Researcher: The target is a HAD hydrolase, family IA, variant 1, from Eubacterium. Its sequence is: MKESIKKVQNVGIIFDMDGTLWDSTENITKAWNEVLVKYGYENLKLTVEQVSKEMGKLMRDIADSLFNGIPENIRYEIFEECLSYENEYLLKNGANVYDGVEDVFKELNKKYNVFIVSNCQEGYLRTFLEYYDFNKYVLDYEEAGRTGMPKDENIRLVIKRNHLDKAFYVGDTLGDMESTDKAGIPFIHAAYGFGTVPADRMKINNIKELPEFIDDLLSKDTDN

The starting minibinder is: QERLFFFELSEEEKDFFKKFFEEKKKKAKNKEELFSLFNAFKSEFEDPELGNKLLRYFWRKLFQ

Folding the sequences together gives this model.
Amino acid sequence: MKESIKKVQNVGIIFDMDGTLWDSTENITKAWNEVLVKYGYENLKLTVEQVSKEMGKLMRDIADSLFNGIPENIRYEIFEECLSYENEYLLKNGANVYDGVEDVFKELNKKYNVFIVSNCQEGYLRTFLEYYDFNKYVLDYEEAGRTGMPKDENIRLVIKRNHLDKAFYVGDTLGDMESTDKAGIPFIHAAYGFGTVPADRMKINNIKELPEFIDDLLSKDTDN
Amino acid sequence: QERLFFFELSEEEKDFFKKFFEEKKKKAKNKEELFSLFNAFKSEFEDPELGNKLLRYFWRKLFQ
Repeated sequence: MKESIKKVQNVGIIFDMDGTLWDSTENITKAWNEVLVKYGYENLKLTVEQVSKEMGKLMRDIADSLFNGIPENIRYEIFEECLSYENEYLLKNGANVYDGVEDVFKELNKKYNVFIVSNCQEGYLRTFLEYYDFNKYVLDYEEAGRTGMPKDENIRLVIKRNHLDKAFYVGDTLGDMESTDKAGIPFIHAAYGFGTVPADRMKINNIKELPEFIDDLLSKDTDN
Repeated sequence: QERLFFFELSEEEKDFFKKFFEEKKKKAKNKEELFSLFNAFKSEFEDPELGNKLLRYFWRKLFQ
């Protein structure tokens, strides 16, 4: 009689990449400047501050903002080379993973499934996962550059193809918040990252807070 | 395409997961029970790598 299989909720924690899990801006800046020098644009070399301000924007908007000094007919070709070389550079050199990310991945995996969804170019998330050997913690991931879809649709895609019963998105920018609202799931602000959001949103000030934060949210949901 | 690295399983892992799948299939009444069963068994593995490999194998097998 009591041999029926007990249902267990499939809860997904979906992360943004830049500003949430790592800060890649120093190494991205180095990689892009090497490409700029290759094409004779030493006078247009970028600072980390300039690159940081563009993080999270659509790739064409970044090119128009930072590569304004390059003729339009070759601007996007050079920027595409920057993105391709960036993937090679990060795969070789890594970046600045925030303290505690691996331990948080391990702890979350005990109860939940971990994902990454980012507005990055195809191949970008692979650099992180391979360099740090973190593919073992991340069940699935998606990139705007692979799908051609906006972040809210990629969030929904990951939810659907992984059969998530509940999901949370952890991101650091206003754009992350807006995409998450559009996807119809709760947003948790990584306040230690690049961006700001309205103060009434759920937030963490350190990635290490996240496992207990999620546990607490889920216990409150069951009280209703 | 290039997402296939999620399915980098050794032959020993494939054999284990196949036997595990067939054993649990006998207990489940439908796909939803099977998903719940596999997700629950992820938490039984001390190693999150093995648990996630299990889920990737079964997601692929059930949907692809």

What is the site like?

Modeller: It spans the target's N-terminal loop around Ile5 and Val8, a helical patch around Asn109, the stretch from Asn135 to Glu143, and Asn162 and His163. The binder meets it with its own N-terminal loop and its second and third helices. All structures and binding changes here are computed from predicted interfaces, not measured.

Researcher: One variant changes the binder's Glu33 to Met and Lys42 to Gly. Glu33 rests against target Ile5, while Lys42 hydrogen-bonds to Asn109, Asn113 and the Tyr112 backbone. Which way is affinity predicted to shift?

Modeller: Downward, and the variant cannot be placed reliably. Glycine has no side chain to make those bonds and can weaken a helix, though either substitution could be responsible.

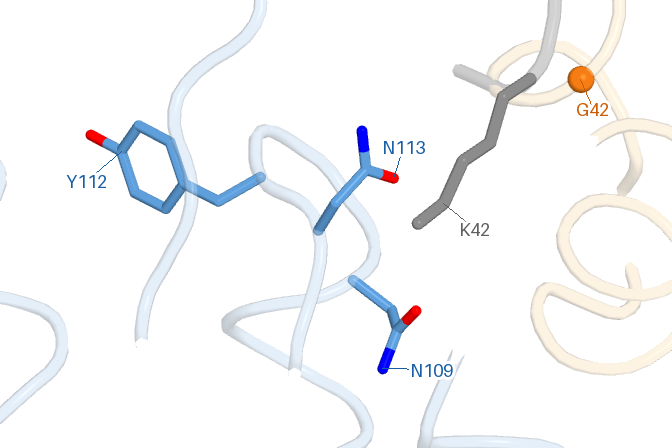
Lys42 to Gly, overlaid on the earlier pose near Asn109, Tyr112 and Asn113, with the old side chain gray, the new residue orange and target residues blue. These views use one predicted model apiece and draw its polar contacts as dashes; a bond that most other predictions lack is treated as absent in the text.

Researcher: Take Arg3 to Glu with Phe5 to Tyr. Both binder loop residues lie against target Tyr141, and Arg3 also bonds to its backbone and forms a salt bridge with Glu142. Is this affinity-enhancing, affinity-reducing or affinity-neutral?

Modeller: Affinity-reducing, by prediction, with no dependable pose. Reversing the charge would turn attraction to Glu142 into repulsion, although the tyrosine may contribute too.

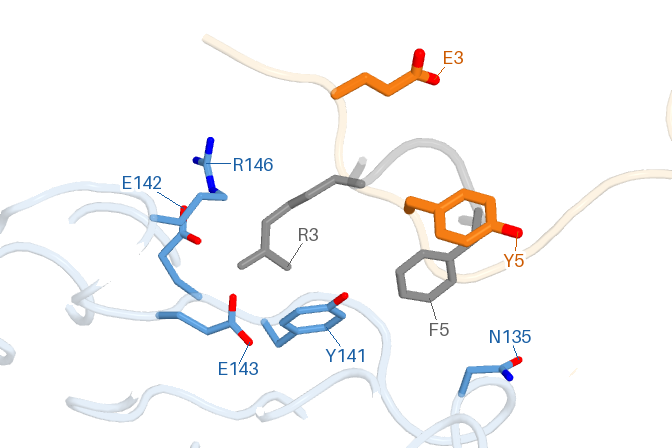
Arg3 to Glu and Phe5 to Tyr, overlaid on the earlier pose near Tyr141 and Glu142.

Researcher: Consider Arg3 to Lys with Asn52 to Val. Asn52, in the third helix, hydrogen-bonds to target Asn109 and the Lys136 backbone and touches Leu139. Will the target be bound less tightly?

Modeller: Yes, less tightly in the model, and the placement is uncertain. Lysine keeps the charge but lacks arginine's flat, bond-rich tip, and valine cannot replace the amide's hydrogen bonds. Either might matter.

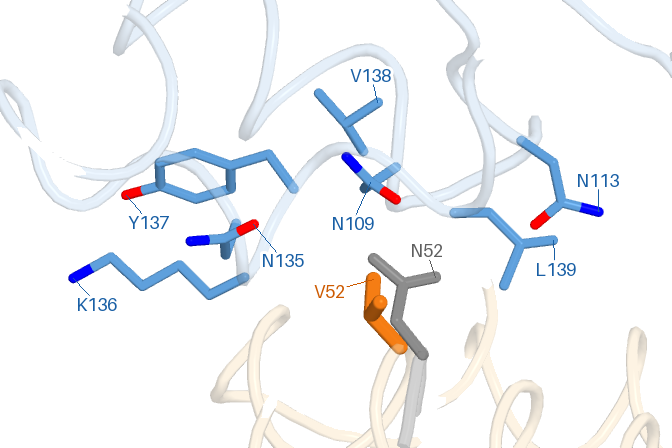
Asn52 to Val beside Asn109, Lys136 and Leu139.

Researcher: Pro48, early in the third helix, sits against target Asn109 and Tyr137. Predict the direction for Pro48 to Ile.

Modeller: Upward; affinity likely rises, and this becomes the running best. Isoleucine keeps both contacts and reaches Lys106, probably covering more of the lysine's hydrocarbon stem and the tyrosine ring. Elsewhere, binder Asn39 trades its bond to Asn113 for one to the Val8 backbone.

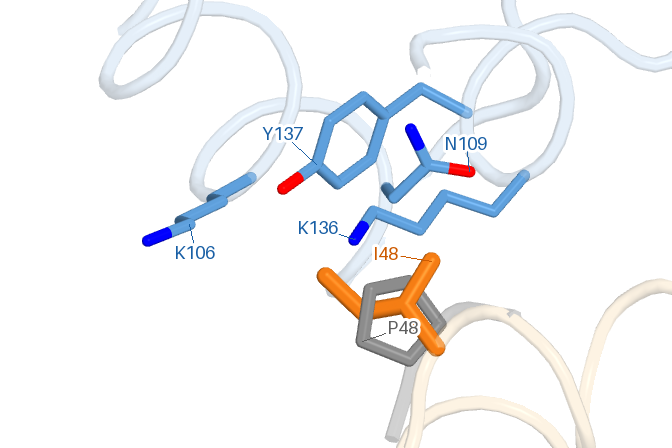
Pro48 to Ile among Lys106, Asn109 and Tyr137.

Researcher: From there, categorise Ile48 to Leu with Arg56 to Met. Ile48 has the contacts just described, and Arg56 bonds to the target backbone at Val138 and Leu139.

Modeller: Strongly affinity-reducing in the prediction, with no trustworthy pose. Methionine cannot donate those hydrogen bonds, and leucine branches differently from isoleucine. Their effects cannot be separated.

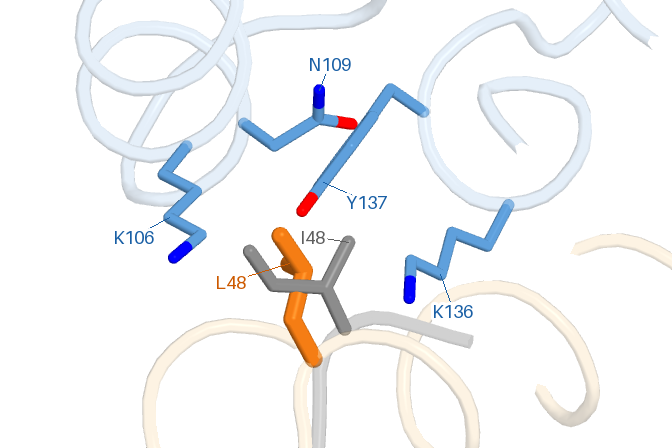
Ile48 to Leu near Lys106, Asn109 and Tyr137.

Researcher: Arg3 now pairs with both target Glu142 and Glu143, and Lys42 still bonds to Asn109, Tyr112 and Asn113. Is binding looser after Arg3 to Leu with Lys42 to Tyr?

Modeller: Yes, much looser by prediction, and no clear arrangement emerges. Both positions lose a flexible, positively charged hydrogen-bond donor, which plausibly strips two polar anchors at once.

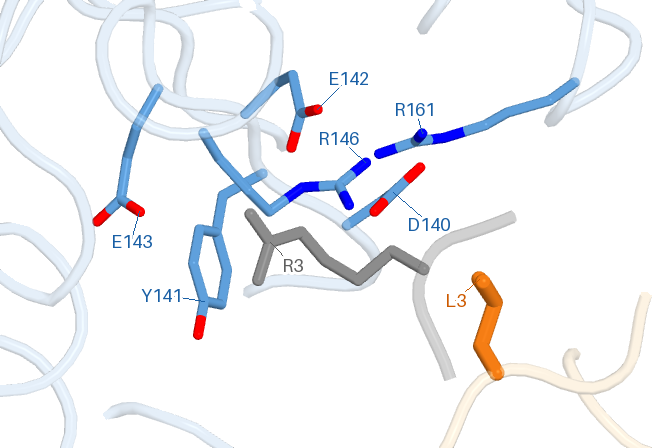
Arg3 to Leu, overlaid on the earlier pose near Tyr141, Glu142 and Glu143.

Researcher: The binder's Glu2 has no lasting contact with the target. Where does Glu2 to Leu move affinity?

Modeller: Downward; affinity likely drops. Leucine touches target Arg161, but neighbouring Arg3 loses its hydrogen bonds to Tyr141, and Phe5 leaves Asp140. The new contact seems to come at the cost of the loop's seating.

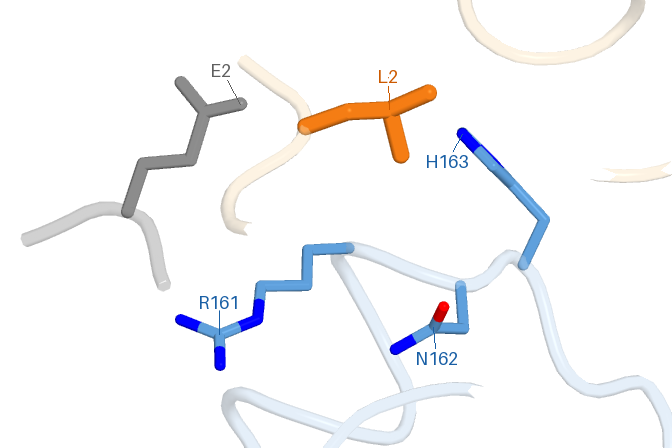
Glu2 to Leu near Arg161, with the old binder overlaid on the new pose.

Researcher: How would you class Phe5 to Leu with Leu55 to Gly? Phe5 lies against target Asp140 and Tyr141, while Leu55 only grazes Asn113 and Leu139.

Modeller: As sharply affinity-reducing in the model, which finds no reliable placement. Leucine gives up the aromatic face, and glycine could destabilise the third helix, however light that position's target contacts are.

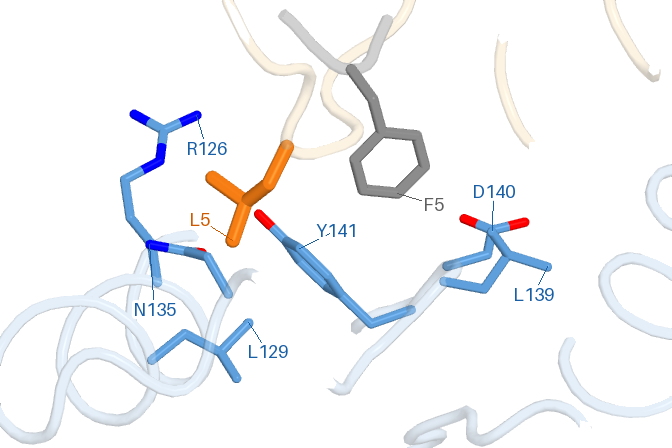
Phe5 to Leu near Asp140 and Tyr141.

Researcher: Does the hold weaken with Glu33 to Gln and Lys42 to Leu? Glu33 touches target Ile5, and Lys42 has its bonds around Asn109.

Modeller: Yes, greatly, as predicted; the pose is unresolved. Leucine cannot hydrogen-bond through its side chain. Every Lys42 replacement so far scores lower, suggesting its amino group matters, but each comes with another substitution.

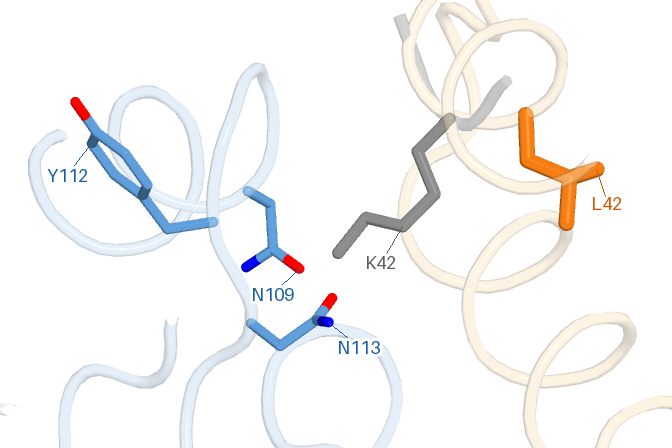
Lys42 to Leu, overlaid on the earlier pose near Asn109, Tyr112 and Asn113.

Researcher: Binder Asn39 bonds to the target's Val8 backbone and touches Val8 and Asn10, while Phe63 rests on His163. Give the direction for Asn39 to Thr with Phe63 to Met.

Modeller: Neither direction; affinity is likely about unchanged, so the running best stays. Threonine keeps both contacts without the bond. Methionine only brushes His163, but binder Phe35 now meets that histidine, perhaps compensating.

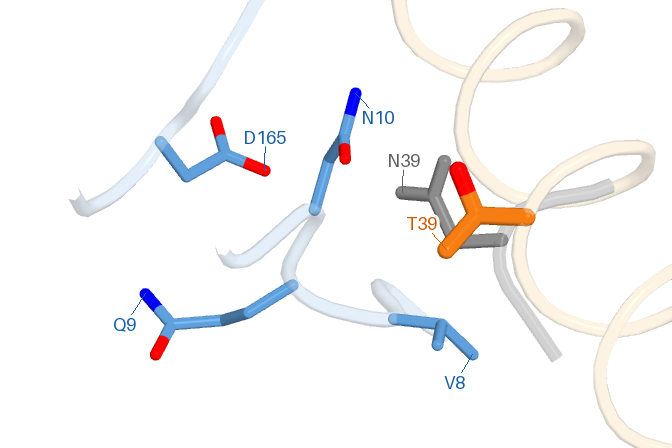
Asn39 to Thr beside Val8 and Asn10.

Researcher: What category fits Phe5 to Asn with Leu55 to Asp? Again, Phe5 meets target Asp140 and Tyr141, and Leu55 skims Asn113 and Leu139.

Modeller: Affinity-reducing, with a large predicted loss and no settled pose. Asparagine offers little surface to Tyr141, and aspartate would put a charge near greasy Leu139. These positions change only together, so their shares are unknown.

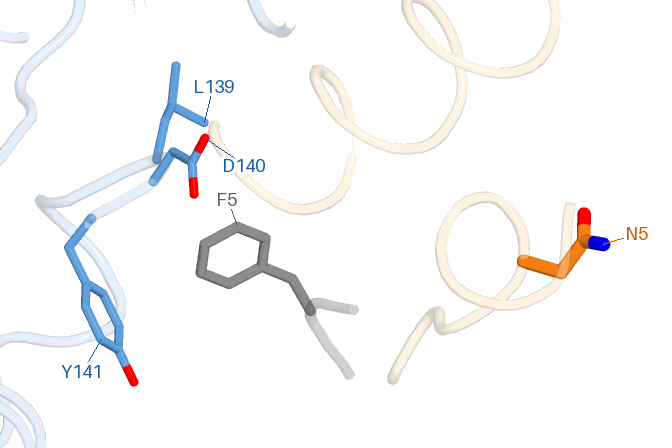
Phe5 to Asn, overlaid on the earlier pose near Asp140 and Tyr141.

Researcher: Phe35 makes no steady target contact in the running best, and Phe63 lies on target His163. Will Phe35 to Leu with Phe63 to Tyr loosen binding?

Modeller: No, it is predicted to tighten, and both substitutions join the running best. Leucine lightly touches Val8, tyrosine keeps a ring against His163, and binder Lys42 gains a bond to the Asn109 backbone. A subtly better fit is plausible, but neither substitution can claim it alone.

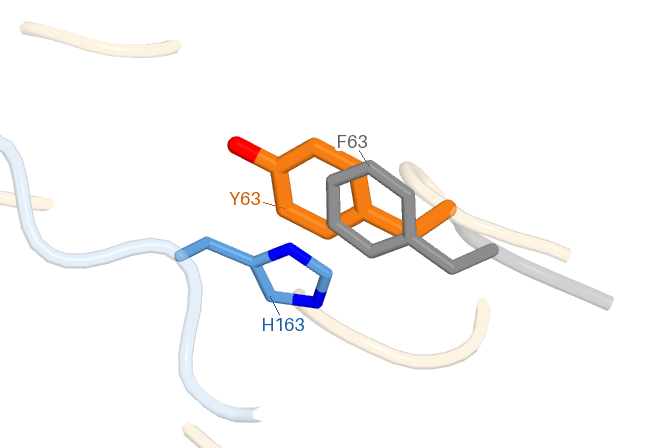
Phe63 to Tyr beside His163.

Researcher: Lys29, in a binder loop, touches target Lys2. Asn39 bonds to the Val8 backbone and now contacts Val8, Gln9 and Asn10. Which way does affinity go after Lys29 to Tyr with Asn39 to Phe?

Modeller: Steeply downward in the prediction. Tyrosine adds a contact with Ile5, but phenylalanine retains only Asn10, and binder Ser36 stops nestling against Val8. The ring may be too bulky and nonpolar for this stretch of target loop.

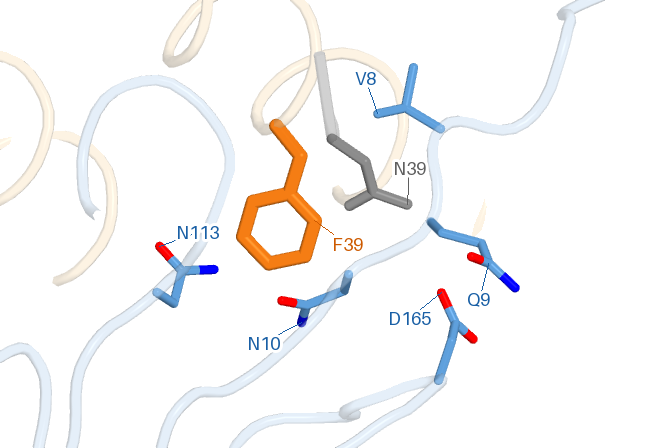
Asn39 to Phe near Val8, Gln9 and Asn10.

Researcher: Categorise Lys26 to Leu with Glu33 to Asn. Lys26, in the first helix, has no regular target partner; Glu33 leans on target Ile5.

Modeller: Heavily affinity-reducing, as computed, with no credible pose. The contacts do not explain so large a loss. Asparagine is shorter and less helix-friendly, and either substitution might disturb the binder's own fold.

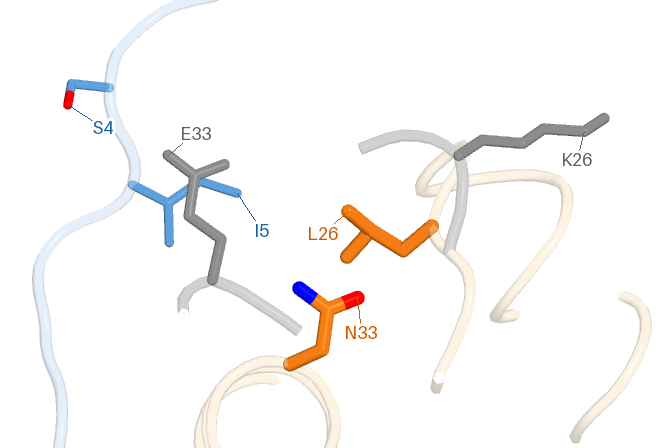
Glu33 to Asn and Lys26 to Leu, overlaid on the earlier pose near Ser4 and Ile5.

Researcher: Binder Phe6 has no consistent target contact, and Ala40 touches target Val8. Is the target held less tightly after Phe6 to His with Ala40 to Gln?

Modeller: No, more tightly by prediction, and the pair is carried forward. Histidine reaches Asn135, while glutamine stays against Val8. A polar ring may suit that asparagine, and a longer side chain may cover Val8 better, but the credit cannot be divided.

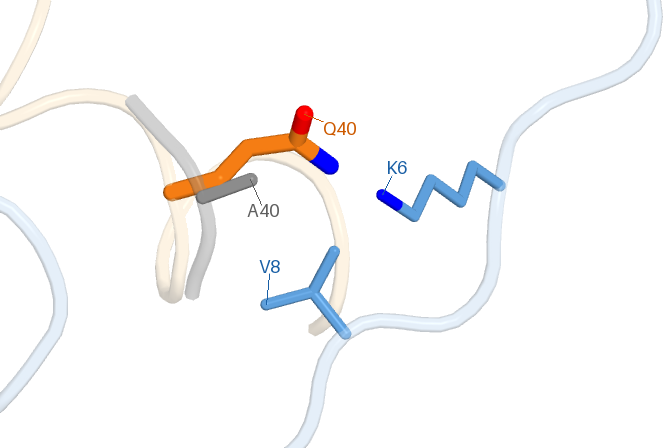
Ala40 to Gln beside Lys6 and Val8.

Researcher: Trp59, in the third helix, lies across target Leu139, Asn162 and His163. Predict the shift for Trp59 to Ile.

Modeller: Neither way; affinity is likely much the same, and tryptophan stays. Isoleucine only skims those residues and Arg161. Binder Phe5 gains contacts with Leu129, Asn135 and Val138, while Ser36 and Asn39 lose some around Val8, so gains and losses may cancel.

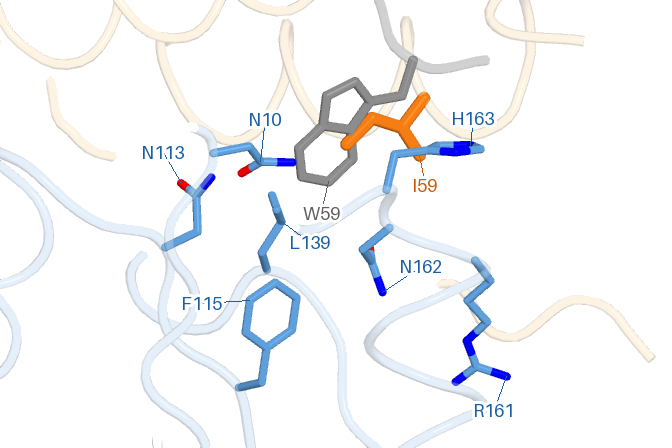
Trp59 to Ile near Leu139, Asn162 and His163.

Researcher: Ser43, in the second helix, just brushes target Lys110. How does Ser43 to Ile classify?

Modeller: Affinity-reducing, by a wide predicted margin. Isoleucine meets Lys111, the binder shifts, and Arg3 loses its bonds and contact with Tyr141. Extra branched bulk here probably levers the binder away from a distant anchor.

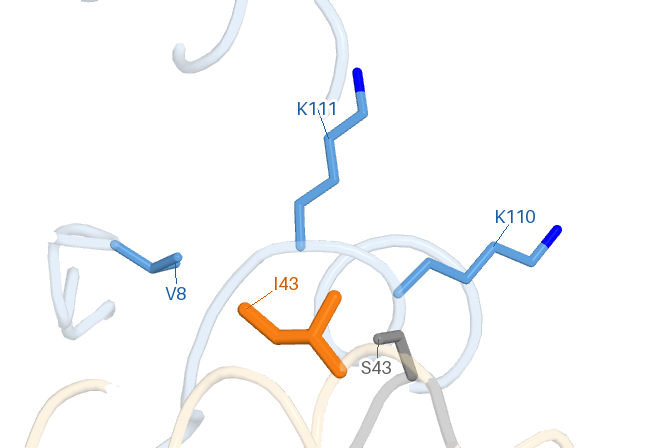
Ser43 to Ile near Lys110 and Lys111, with the old binder overlaid on the new pose.

Researcher: Will binding slacken with Lys24 to Val and Asn39 to Val? Lys24 makes no stable target contact, and Asn39 still engages target Val8, Gln9 and Asn10.

Modeller: Yes, it is expected to. Val24 finds no partner, Val39 keeps only Asn10, and the binder moves, parting Arg3 from Tyr141. Similarly shaped threonine kept the Val8 contact, so polarity may help at position 39, though the accompanying substitutions differ.

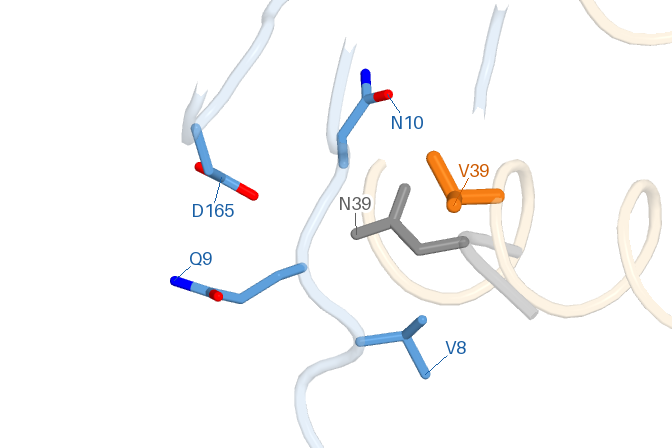
Asn39 to Val near Val8, Gln9 and Asn10.

Researcher: Which design comes out best overall?

Modeller: The one carrying Phe6 to His, Phe35 to Leu, Ala40 to Gln, Pro48 to Ile and Phe63 to Tyr. It is predicted to bind far better than the start, with a confidently modelled interface. Its sequence is: QERLFHFELSEEEKDFFKKFFEEKKKKAKNKEELLSLFNQFKSEFEDIELGNKLLRYFWRKLYQ

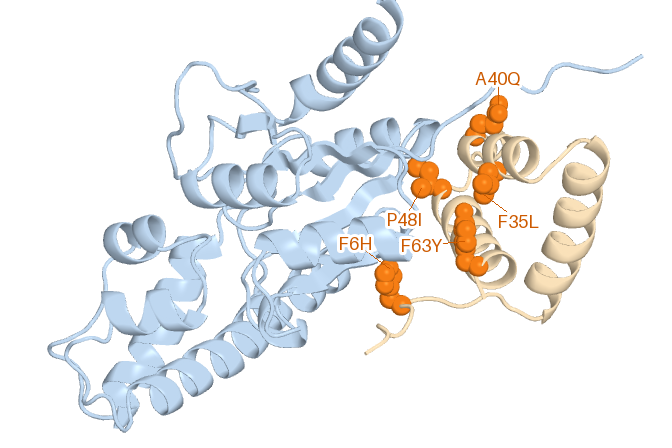
The whole final complex, with the target pale blue, the binder pale orange and side chains differing from the start as orange spheres.

Researcher: What does this target want from a binder?

Modeller: The predictions favor polar anchors supported by well-fitted packing. Keep binder Arg3 against target Tyr141, Glu142 and Glu143, Lys42 bonding around Asn109 and Asn113, and Asn52 bonding to Asn109 and the Lys136 backbone. Position 39 seems to suit a small polar residue beside Val8. Evidence for all these comes largely from paired substitutions, as it does for retaining Phe5, Glu33, Leu55 and Arg56.

The clearest single gain is isoleucine at 48, against target Lys106, Asn109 and Tyr137. Leu35 with Tyr63, and His6 with Gln40, are favored as pairs, while position 59 accepts either tryptophan or isoleucine. Avoid branched bulk at 43, leucine at 2, and trading the anchors' hydrogen bonds for greasy side chains. In these models, an added contact is a poor bargain when it pulls Arg3 out of place.